The target was an EthD domain-containing protein from Chloroflexota, and the sequence used may represent a single domain of it. The site was a largely helical patch of its surface, bordered by strands and offering both charged and hydrophobic side chains. The binder was a nanobody (VHH) of 118 residues, numbered sequentially along the chain rather than by an antibody scheme. All structures and binding changes described here were computed, and none was checked by measurement.

Target sequence: MQKLVFVLQLRDDMGREEALRYWREAHGPIACKLPGLKKYVQDHATAALEGDLQFGGVAELWFDSREALESALASPEWRATLADVPNFAVLERSWGALVDEVAVV

Starting nanobody: QVQLQESGGGLVQAGGSLRLSCAGSGRSLSTFLMAWFRQAPGKEREFVSSIRMSSGSTVYRDSVKGRFTIARDNAANAVYLQMNSLKPEDTAVYYCAAISIKSVYNYWGQGTQVTVSS

Structure prediction before any mutation:
Amino acid sequence: MQKLVFVLQLRDDMGREEALRYWREAHGPIACKLPGLKKYVQDHATAALEGDLQFGGVAELWFDSREALESALASPEWRATLADVPNFAVLERSWGALVDEVAVV
Amino acid sequence: QVQLQESGGGLVQAGGSLRLSCAGSGRSLSTFLMAWFRQAPGKEREFVSSIRMSSGSTVYRDSVKGRFTIARDNAANAVYLQMNSLKPEDTAVYYCAAISIKSVYNYWGQGTQVTVSS
Repeated sequence: MQKLVFVLQLRDDMGREEALRYWREAHGPIACKLPGLKKYVQDHATAALEGDLQFGGVAELWFDSREALESALASPEWRATLADVPNFAVLERSWGALVDEVAVV
Repeated sequence: QVQLQESGGGLVQAGGSLRLSCAGSGRSLSTFLMAWFRQAPGKEREFVSSIRMSSGSTVYRDSVKGRFTIARDNAANAVYLQMNSLKPEDTAVYYCAAISIKSVYNYWGQGTQVTVSS
């Protein structure tokens, strides 16, 4: 399995609950159309362990292979997913990575 | 804006070799994931190979591993696909693409025809 992780910064001009609802209900279905996507999880941040919350949440996306992930990144569905992000988050203040998921337990 | 131009396609007999080039203009390719895709008549466009221009990390479709090699040249603003041991099933239009994870734009070339005769 290959995994893509995004840490999202929510828009400052939306209420936090409104932005998270959009992410779940409107953006989620758009992202679910990605070709080769096997699992999609949204981690909505609820409380900081120290200080104020520094981000809105984390998107986790699983693909069967690096080939499947690379094909998804070239798809019109990927472009549609990214084009929708500004409706709830600030793309330029968000960041992503390809990760190896290591199960330690 | 990035403009991409493929070259190096043509007709070759099975077992032969071709080298495809993809030249970028308008912007440096150094921050992109560069990829080759191919499309045979009546089939969907399929991934062939990719290279992360910043790190040189590569990915290959299983059916081309050991036969195809993708390479970068950041100074020439280009990416190449060396295709060896060509088979008739490699016949397709080959497309170069520049992909950015954070961009709503993916850039594609016009394609170059590769035909492998038996």

In the starting model, the nanobody's framework lay against a target helix. Its Phe37 packed against target Ser71 and Ala74, its Phe47 covered target Glu67 and Glu70, and its Arg61 formed a salt bridge with target Glu67. CDR3 ran along the target from Leu73 to Ala83. Each mutant was built on the working design, meaning the best design up to that point, and compared with it. All mutations were in the nanobody.

The first mutant was Leu33Val + Ser103Val. Leu33, in CDR1, packed against target Glu70, while Ser103, in CDR3, only grazed target Leu82. With these mutations, the predicted hold on the target loosened greatly, and the starting nanobody remained the working design. No reliable bound arrangement emerged, so new contacts could not be read. Valine is shorter than leucine and bulkier than serine, and it branches close to the backbone, so either substitution might have fitted poorly.

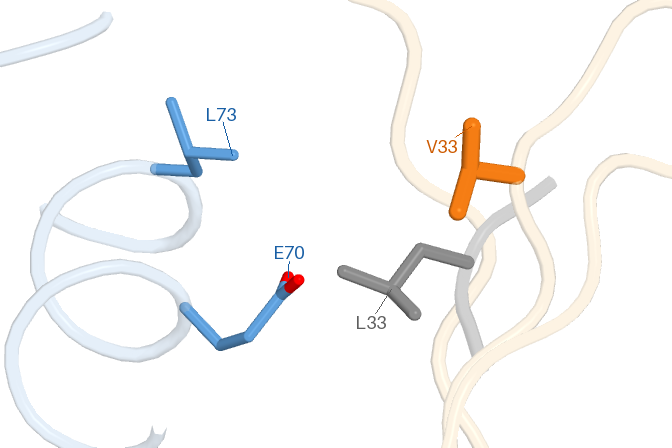
Leu33Val near target Glu70 and Leu73, with the old side chain in gray, the new one in orange and target residues in blue. Only one of the repeated predictions is pictured each time, with dashes for its possible hydrogen bonds; only those that persist from model to model count as bonds in the text.

Ser100Gly + Lys102Tyr changed two CDR3 positions. Ser100 had only marginal contact with target Leu82, and Lys102 donated a hydrogen bond to the backbone of target Ser94. Predicted affinity turned out much higher, and this mutant became the working design. Tyr102 packed against target Phe6 and hydrogen-bonded to the backbone of target Gly96, while the backbone of Gly100 bonded to target Arg79. Elsewhere, nanobody Asn106 gained a hydrogen bond to the backbone of target Ala74, and nanobody Leu33 lost its packing against Glu70. Tyrosine plausibly suited a spot with both an aromatic ring and an available backbone group, and glycine may have let the loop settle closer. The gain could not be divided between the two mutations.

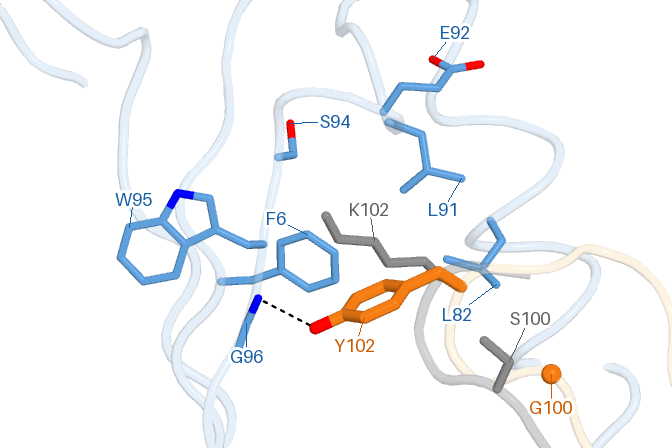
Ser100Gly + Lys102Tyr with target Phe6, Leu82, Leu91 and Ser94 to Gly96.

Thr58Arg replaced a CDR2 residue that had no persistent contact with the target. The mutant's affinity was estimated to be close to that of the working design, and it was not kept. The arginine found no lasting partner either, which suggested that its added length and charge lay outside the interface.

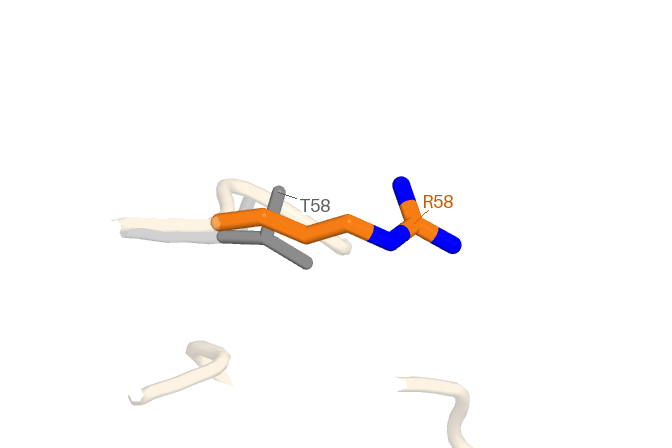
Thr58Arg, with no target residue near enough to be drawn.

Tyr102Leu removed the CDR3 ring that packed against target Phe6 and bonded to the target's Gly96 backbone. This mutant was predicted to associate less readily, so tyrosine stayed. Leucine still reached Phe6, but the hydrogen bond was gone. Hydrophobic contact alone apparently could not replace a flat ring carrying a hydroxyl group.

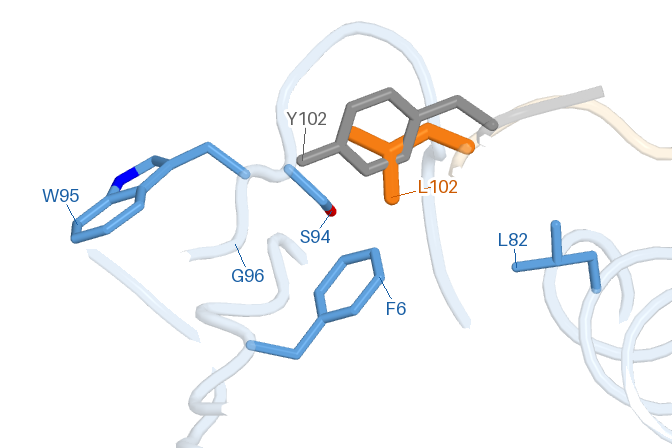
Tyr102Leu with target Phe6, Leu82 and Ser94 to Gly96.

Tyr102Met put a flexible, sulfur-containing chain in place of the same tyrosine, with its contacts to target Phe6 and Gly96. The modelled hold loosened sharply, and the mutation was dropped. Methionine, like leucine, packed against Phe6 without bonding to Gly96. Nanobody Leu33 also lost the packing against target Leu73 that it had in the working design. Both substitutions pointed to the value of tyrosine's ring and hydroxyl, and the additional lost contact may explain why methionine fared worse.

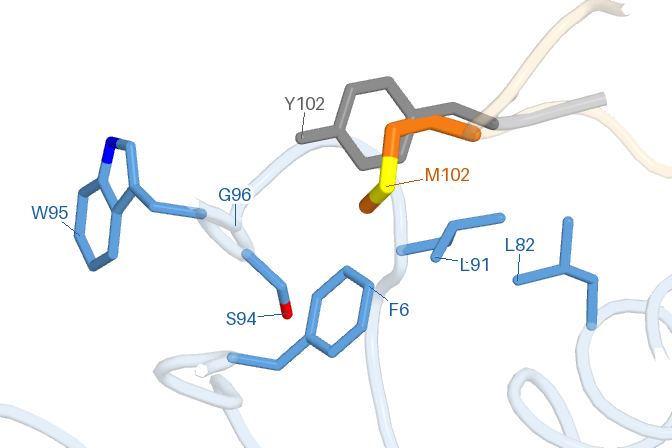
Tyr102Met with target Phe6, Leu82, Leu91 and Ser94 to Gly96.

Gly56Asp added a negative charge at a CDR2 position that made no regular contact with the target. Computed affinity came out essentially unchanged, and the working design was retained. The aspartate did not engage the target, so it probably had little opportunity to help or interfere.

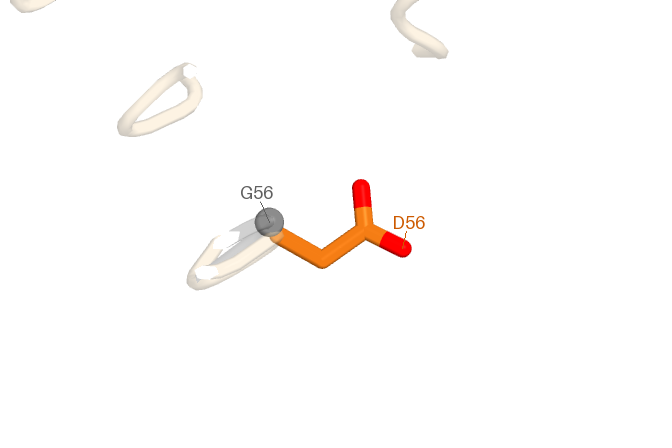
Gly56Asp, with no target residue in drawing range.

Val59Arg altered a CDR2 residue that packed against target Arg66 and Glu70. Affinity was estimated to be far below that of the working design, and valine was kept. The mutant could not be placed on the target with confidence. Although arginine might in principle pair with Glu70, it probably crowded a space suited to a compact side chain. It would also have added positive charge near target Arg66, which already had nanobody Arg52 close by.

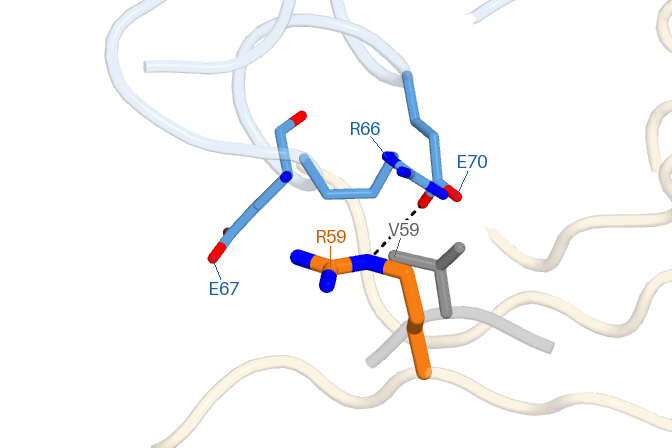
Val59Arg with target Arg66, Glu67 and Glu70.

Val104Gln exchanged a CDR3 residue lying against target Leu82 and Ala83 for a longer, polar one. The mutant was expected to associate about as readily as the working design and was not adopted. Glutamine kept the contact with Ala83 but not the one with Leu82. That packing against Leu82 therefore seemed to contribute little.

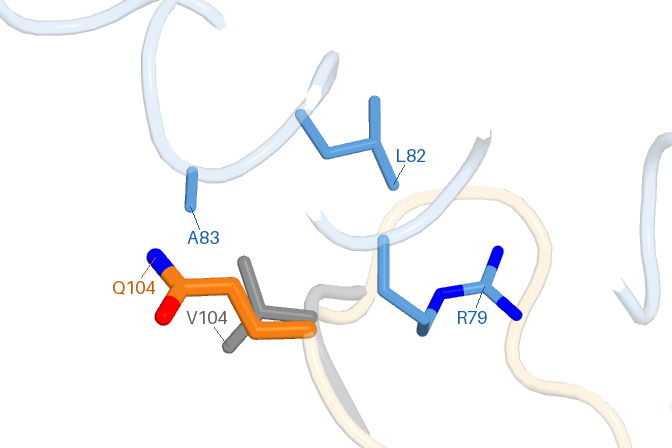
Val104Gln with target Arg79, Leu82 and Ala83.

Ser103Glu changed a CDR3 residue whose backbone, in the working design, hydrogen-bonded to target Arg79. With this mutation, the predicted hold became much looser, and serine stayed. The backbone bond survived, but glutamate formed no salt bridge with the arginine. Packing shifted around it: nanobody Leu33 moved from target Leu73 to Glu70, nanobody Ile101 picked up target Phe6, and nanobody Val104 left target Leu82. The larger, charged side chain may have disturbed how CDR3 sat, though these contact changes did not clearly account for so large a loss.

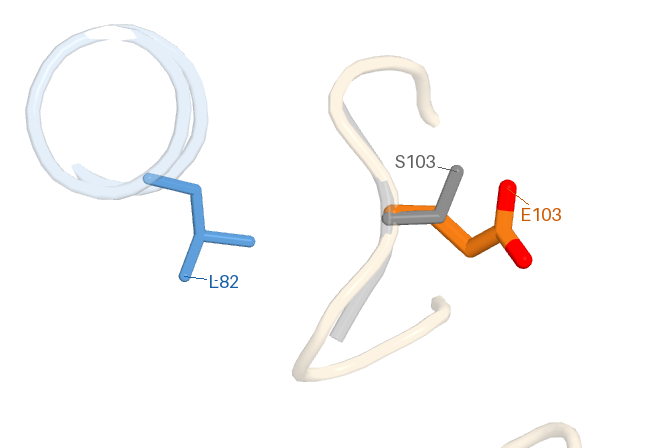
Ser103Glu beside target Leu82.

Tyr102Lys + Asn106Thr restored the original lysine and changed a second CDR3 residue. Tyr102 had contacted target Phe6 and Gly96, while Asn106 had bonded to the target's Ala74 backbone and had both packed against and bonded to target Arg79. Predicted affinity turned out much lower, and neither mutation was carried forward. Lys102 packed against target Leu91 and returned to the target's Ser94 backbone. Thr106 merely brushed target Leu73, Ala74 and Arg79. Nanobody Gly100 lost its bond to Arg79, and nanobody Leu33 regained contact with target Glu70. Losing the aromatic ring and the asparagine's amide together probably weakened two anchors, but their separate costs were unknown.

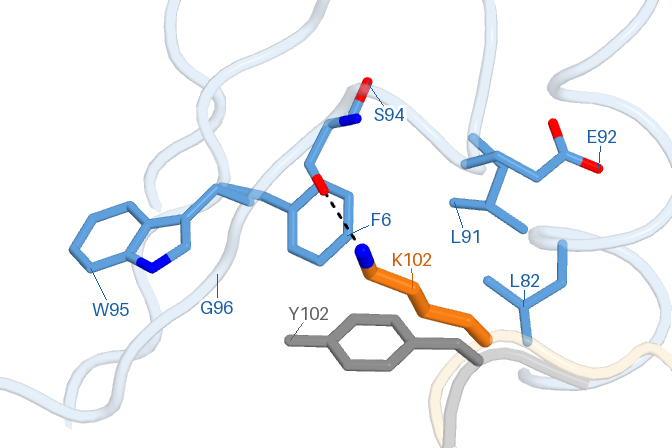
Tyr102Lys with target Phe6, Leu91, Glu92 and Ser94 to Gly96.

Arg52Trp + Asn106Thr combined a CDR2 mutation with the same threonine. Arg52 formed a salt bridge with target Glu70 while sitting near the like charge of target Arg66, and Asn106 held target Ala74 and Arg79. Affinity was estimated to be much lower than that of the working design, which was left as it was. No dependable model of the complex was obtained. Tryptophan would have relieved the charge repulsion, but at the price of the salt bridge and with added bulk. Since Asn106Thr was not tested alone, the loss could not be assigned to either mutation.

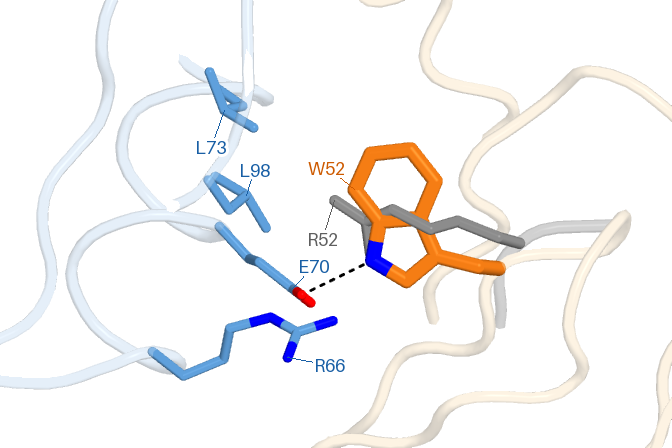
Arg52Trp with target Arg66, Glu70, Leu73 and Leu98.

Ser103Ala removed just the hydroxyl from the CDR3 serine whose backbone bonded to target Arg79. The mutant was predicted to associate far less readily and was set aside. Alanine made only glancing contact with target Arg79 and Leu82, and the backbone bonds to Arg79 from both nanobody positions 103 and 100 disappeared. Bulk could not explain this result. Taken with the glutamate and valine mutants, it suggested that a small side chain bearing a hydroxyl helped maintain the loop's binding shape.

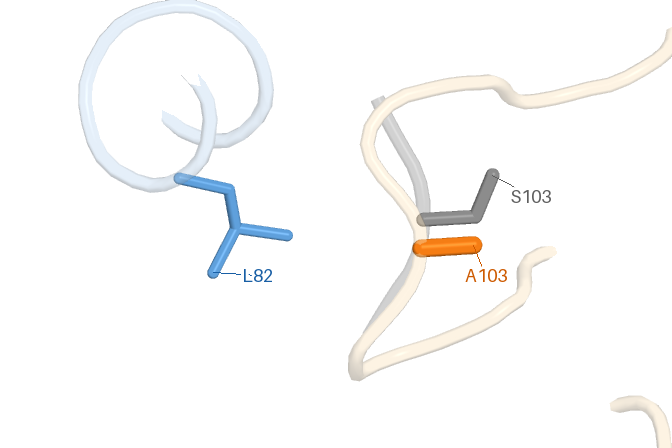
Ser103Ala beside target Leu82.

Tyr105Glu replaced a CDR3 tyrosine that lightly touched target Arg79. With this mutation, the modelled hold tightened, and the mutant became the working design. Glu105 was just as loosely in touch with Arg79, while nanobody Val104 lost its packing against target Leu82 and nanobody Asn106 lost its hydrogen bond to Arg79. The contacts did not explain the gain. Longer-range attraction between the glutamate and the arginine was one possibility, although no salt bridge appeared.

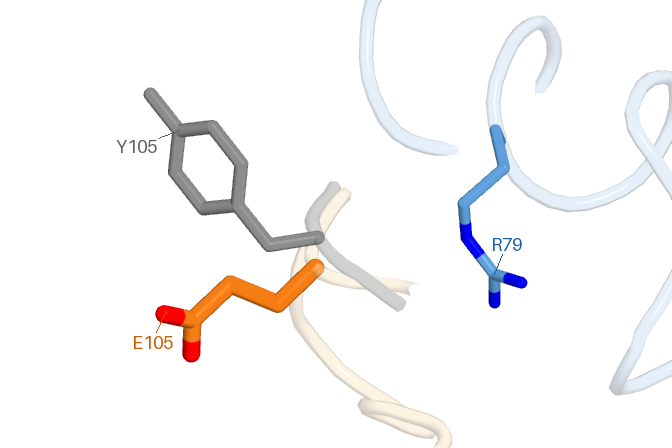
Tyr105Glu beside target Arg79.

Gly56Asp + Thr58Arg brought together two CDR2 mutations, now in the design carrying Glu105. Neither original residue had a stable contact with the target. Computed affinity turned out about the same, and the pair was not kept. Both new side chains also stayed clear of the target, consistent with their earlier behavior as single mutations.

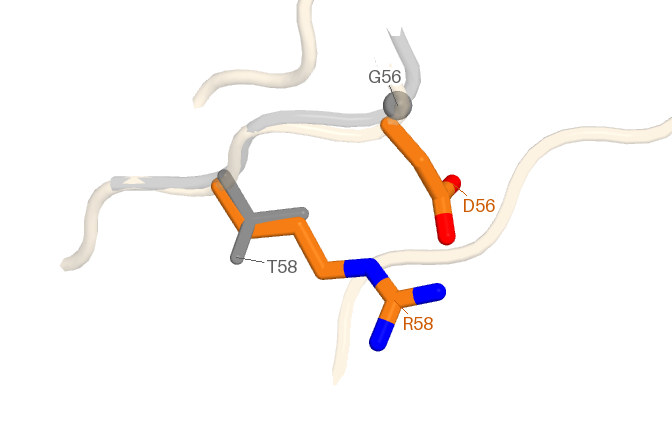
Gly56Asp + Thr58Arg, with no target residue close enough to show.

Met53Arg + Gly56Asp likewise changed two CDR2 residues without sustained target contacts. Affinity was estimated to be similar to that of the working design, which stayed in place. Neither new residue engaged the target. Elsewhere, nanobody Tyr102 gained packing against target Trp95 and nanobody Trp108 against target Ala74, while nanobody Ser103 lost its backbone bond to target Arg79. These shifts either offset one another or mattered little.

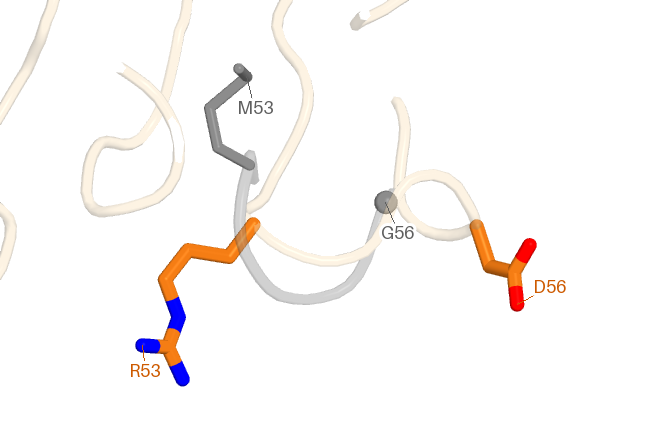
Met53Arg + Gly56Asp, with no target residue near enough to appear.

Gly56Asp was also made alone in the Glu105 design, where the glycine still lay away from the target. The mutant was expected to associate as readily as the working design and was not adopted. Asp56 again had no steady partner. Nanobody Asp62 gained a backbone hydrogen bond to target Glu67, evidently without appreciable effect.

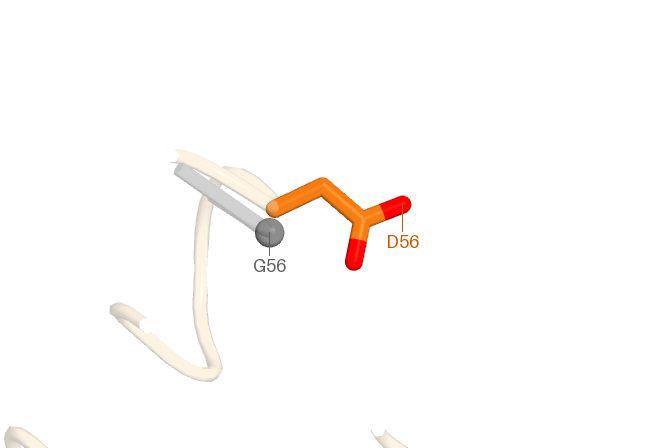
Gly56Asp in the Glu105 design, with no target residue in drawing range.

The best design overall was Ser100Gly + Lys102Tyr + Tyr105Glu, with all three mutations in CDR3. It was predicted to bind far better than the starting nanobody, and its interface was modelled with confidence.

Final nanobody: QVQLQESGGGLVQAGGSLRLSCAGSGRSLSTFLMAWFRQAPGKEREFVSSIRMSSGSTVYRDSVKGRFTIARDNAANAVYLQMNSLKPEDTAVYYCAAIGIYSVENYWGQGTQVTVSS

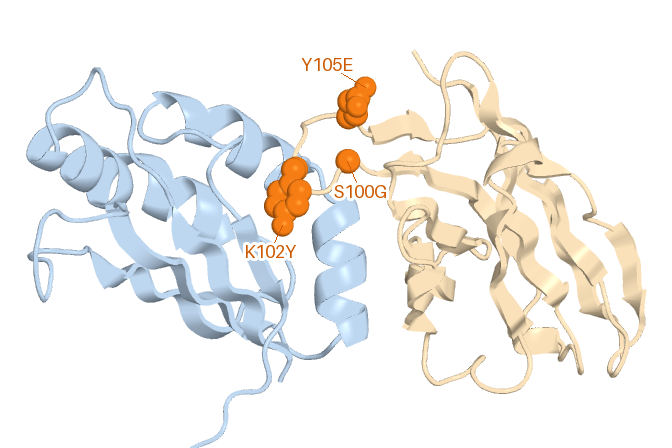
The whole final complex, with the target in pale blue, the nanobody in pale orange and the side chains that differ from the start as orange spheres.

The predictions favored a binder that covered the target's helical face and reached across to its strands. On the helix, nanobody Phe37, Phe47, Leu33 and Ile99 supplied hydrophobic packing from target Glu67 to Ala74. Nanobody Arg61 and Arg52 paired with target Glu67 and Glu70, respectively, and nanobody Ser50 also bonded to Glu70. These residues were never varied singly, so their roles rested mainly on the modelled contacts. Beside target Arg66, the compact valine at nanobody position 59 was strongly preferred to arginine.

In CDR3, the predictions favored tyrosine at 102, able both to pack against target Phe6 and to bond to the target's Gly96 backbone. They also favored Gly100 alongside that tyrosine and serine at 103, in a loop whose backbone bonded to target Trp78 and Arg79. Glutamate was preferred to tyrosine at 105, and asparagine at 106 linked target Ala74 and Arg79. The changes to avoid were leucine or methionine at 102, alanine or glutamate at 103, and arginine at 59. Val33, Trp52, Val103 and Thr106 were suspect, but were tried only in pairs. Nanobody positions 53, 56, 58 and 104 tolerated the substitutions tried, with no predicted gain in binding.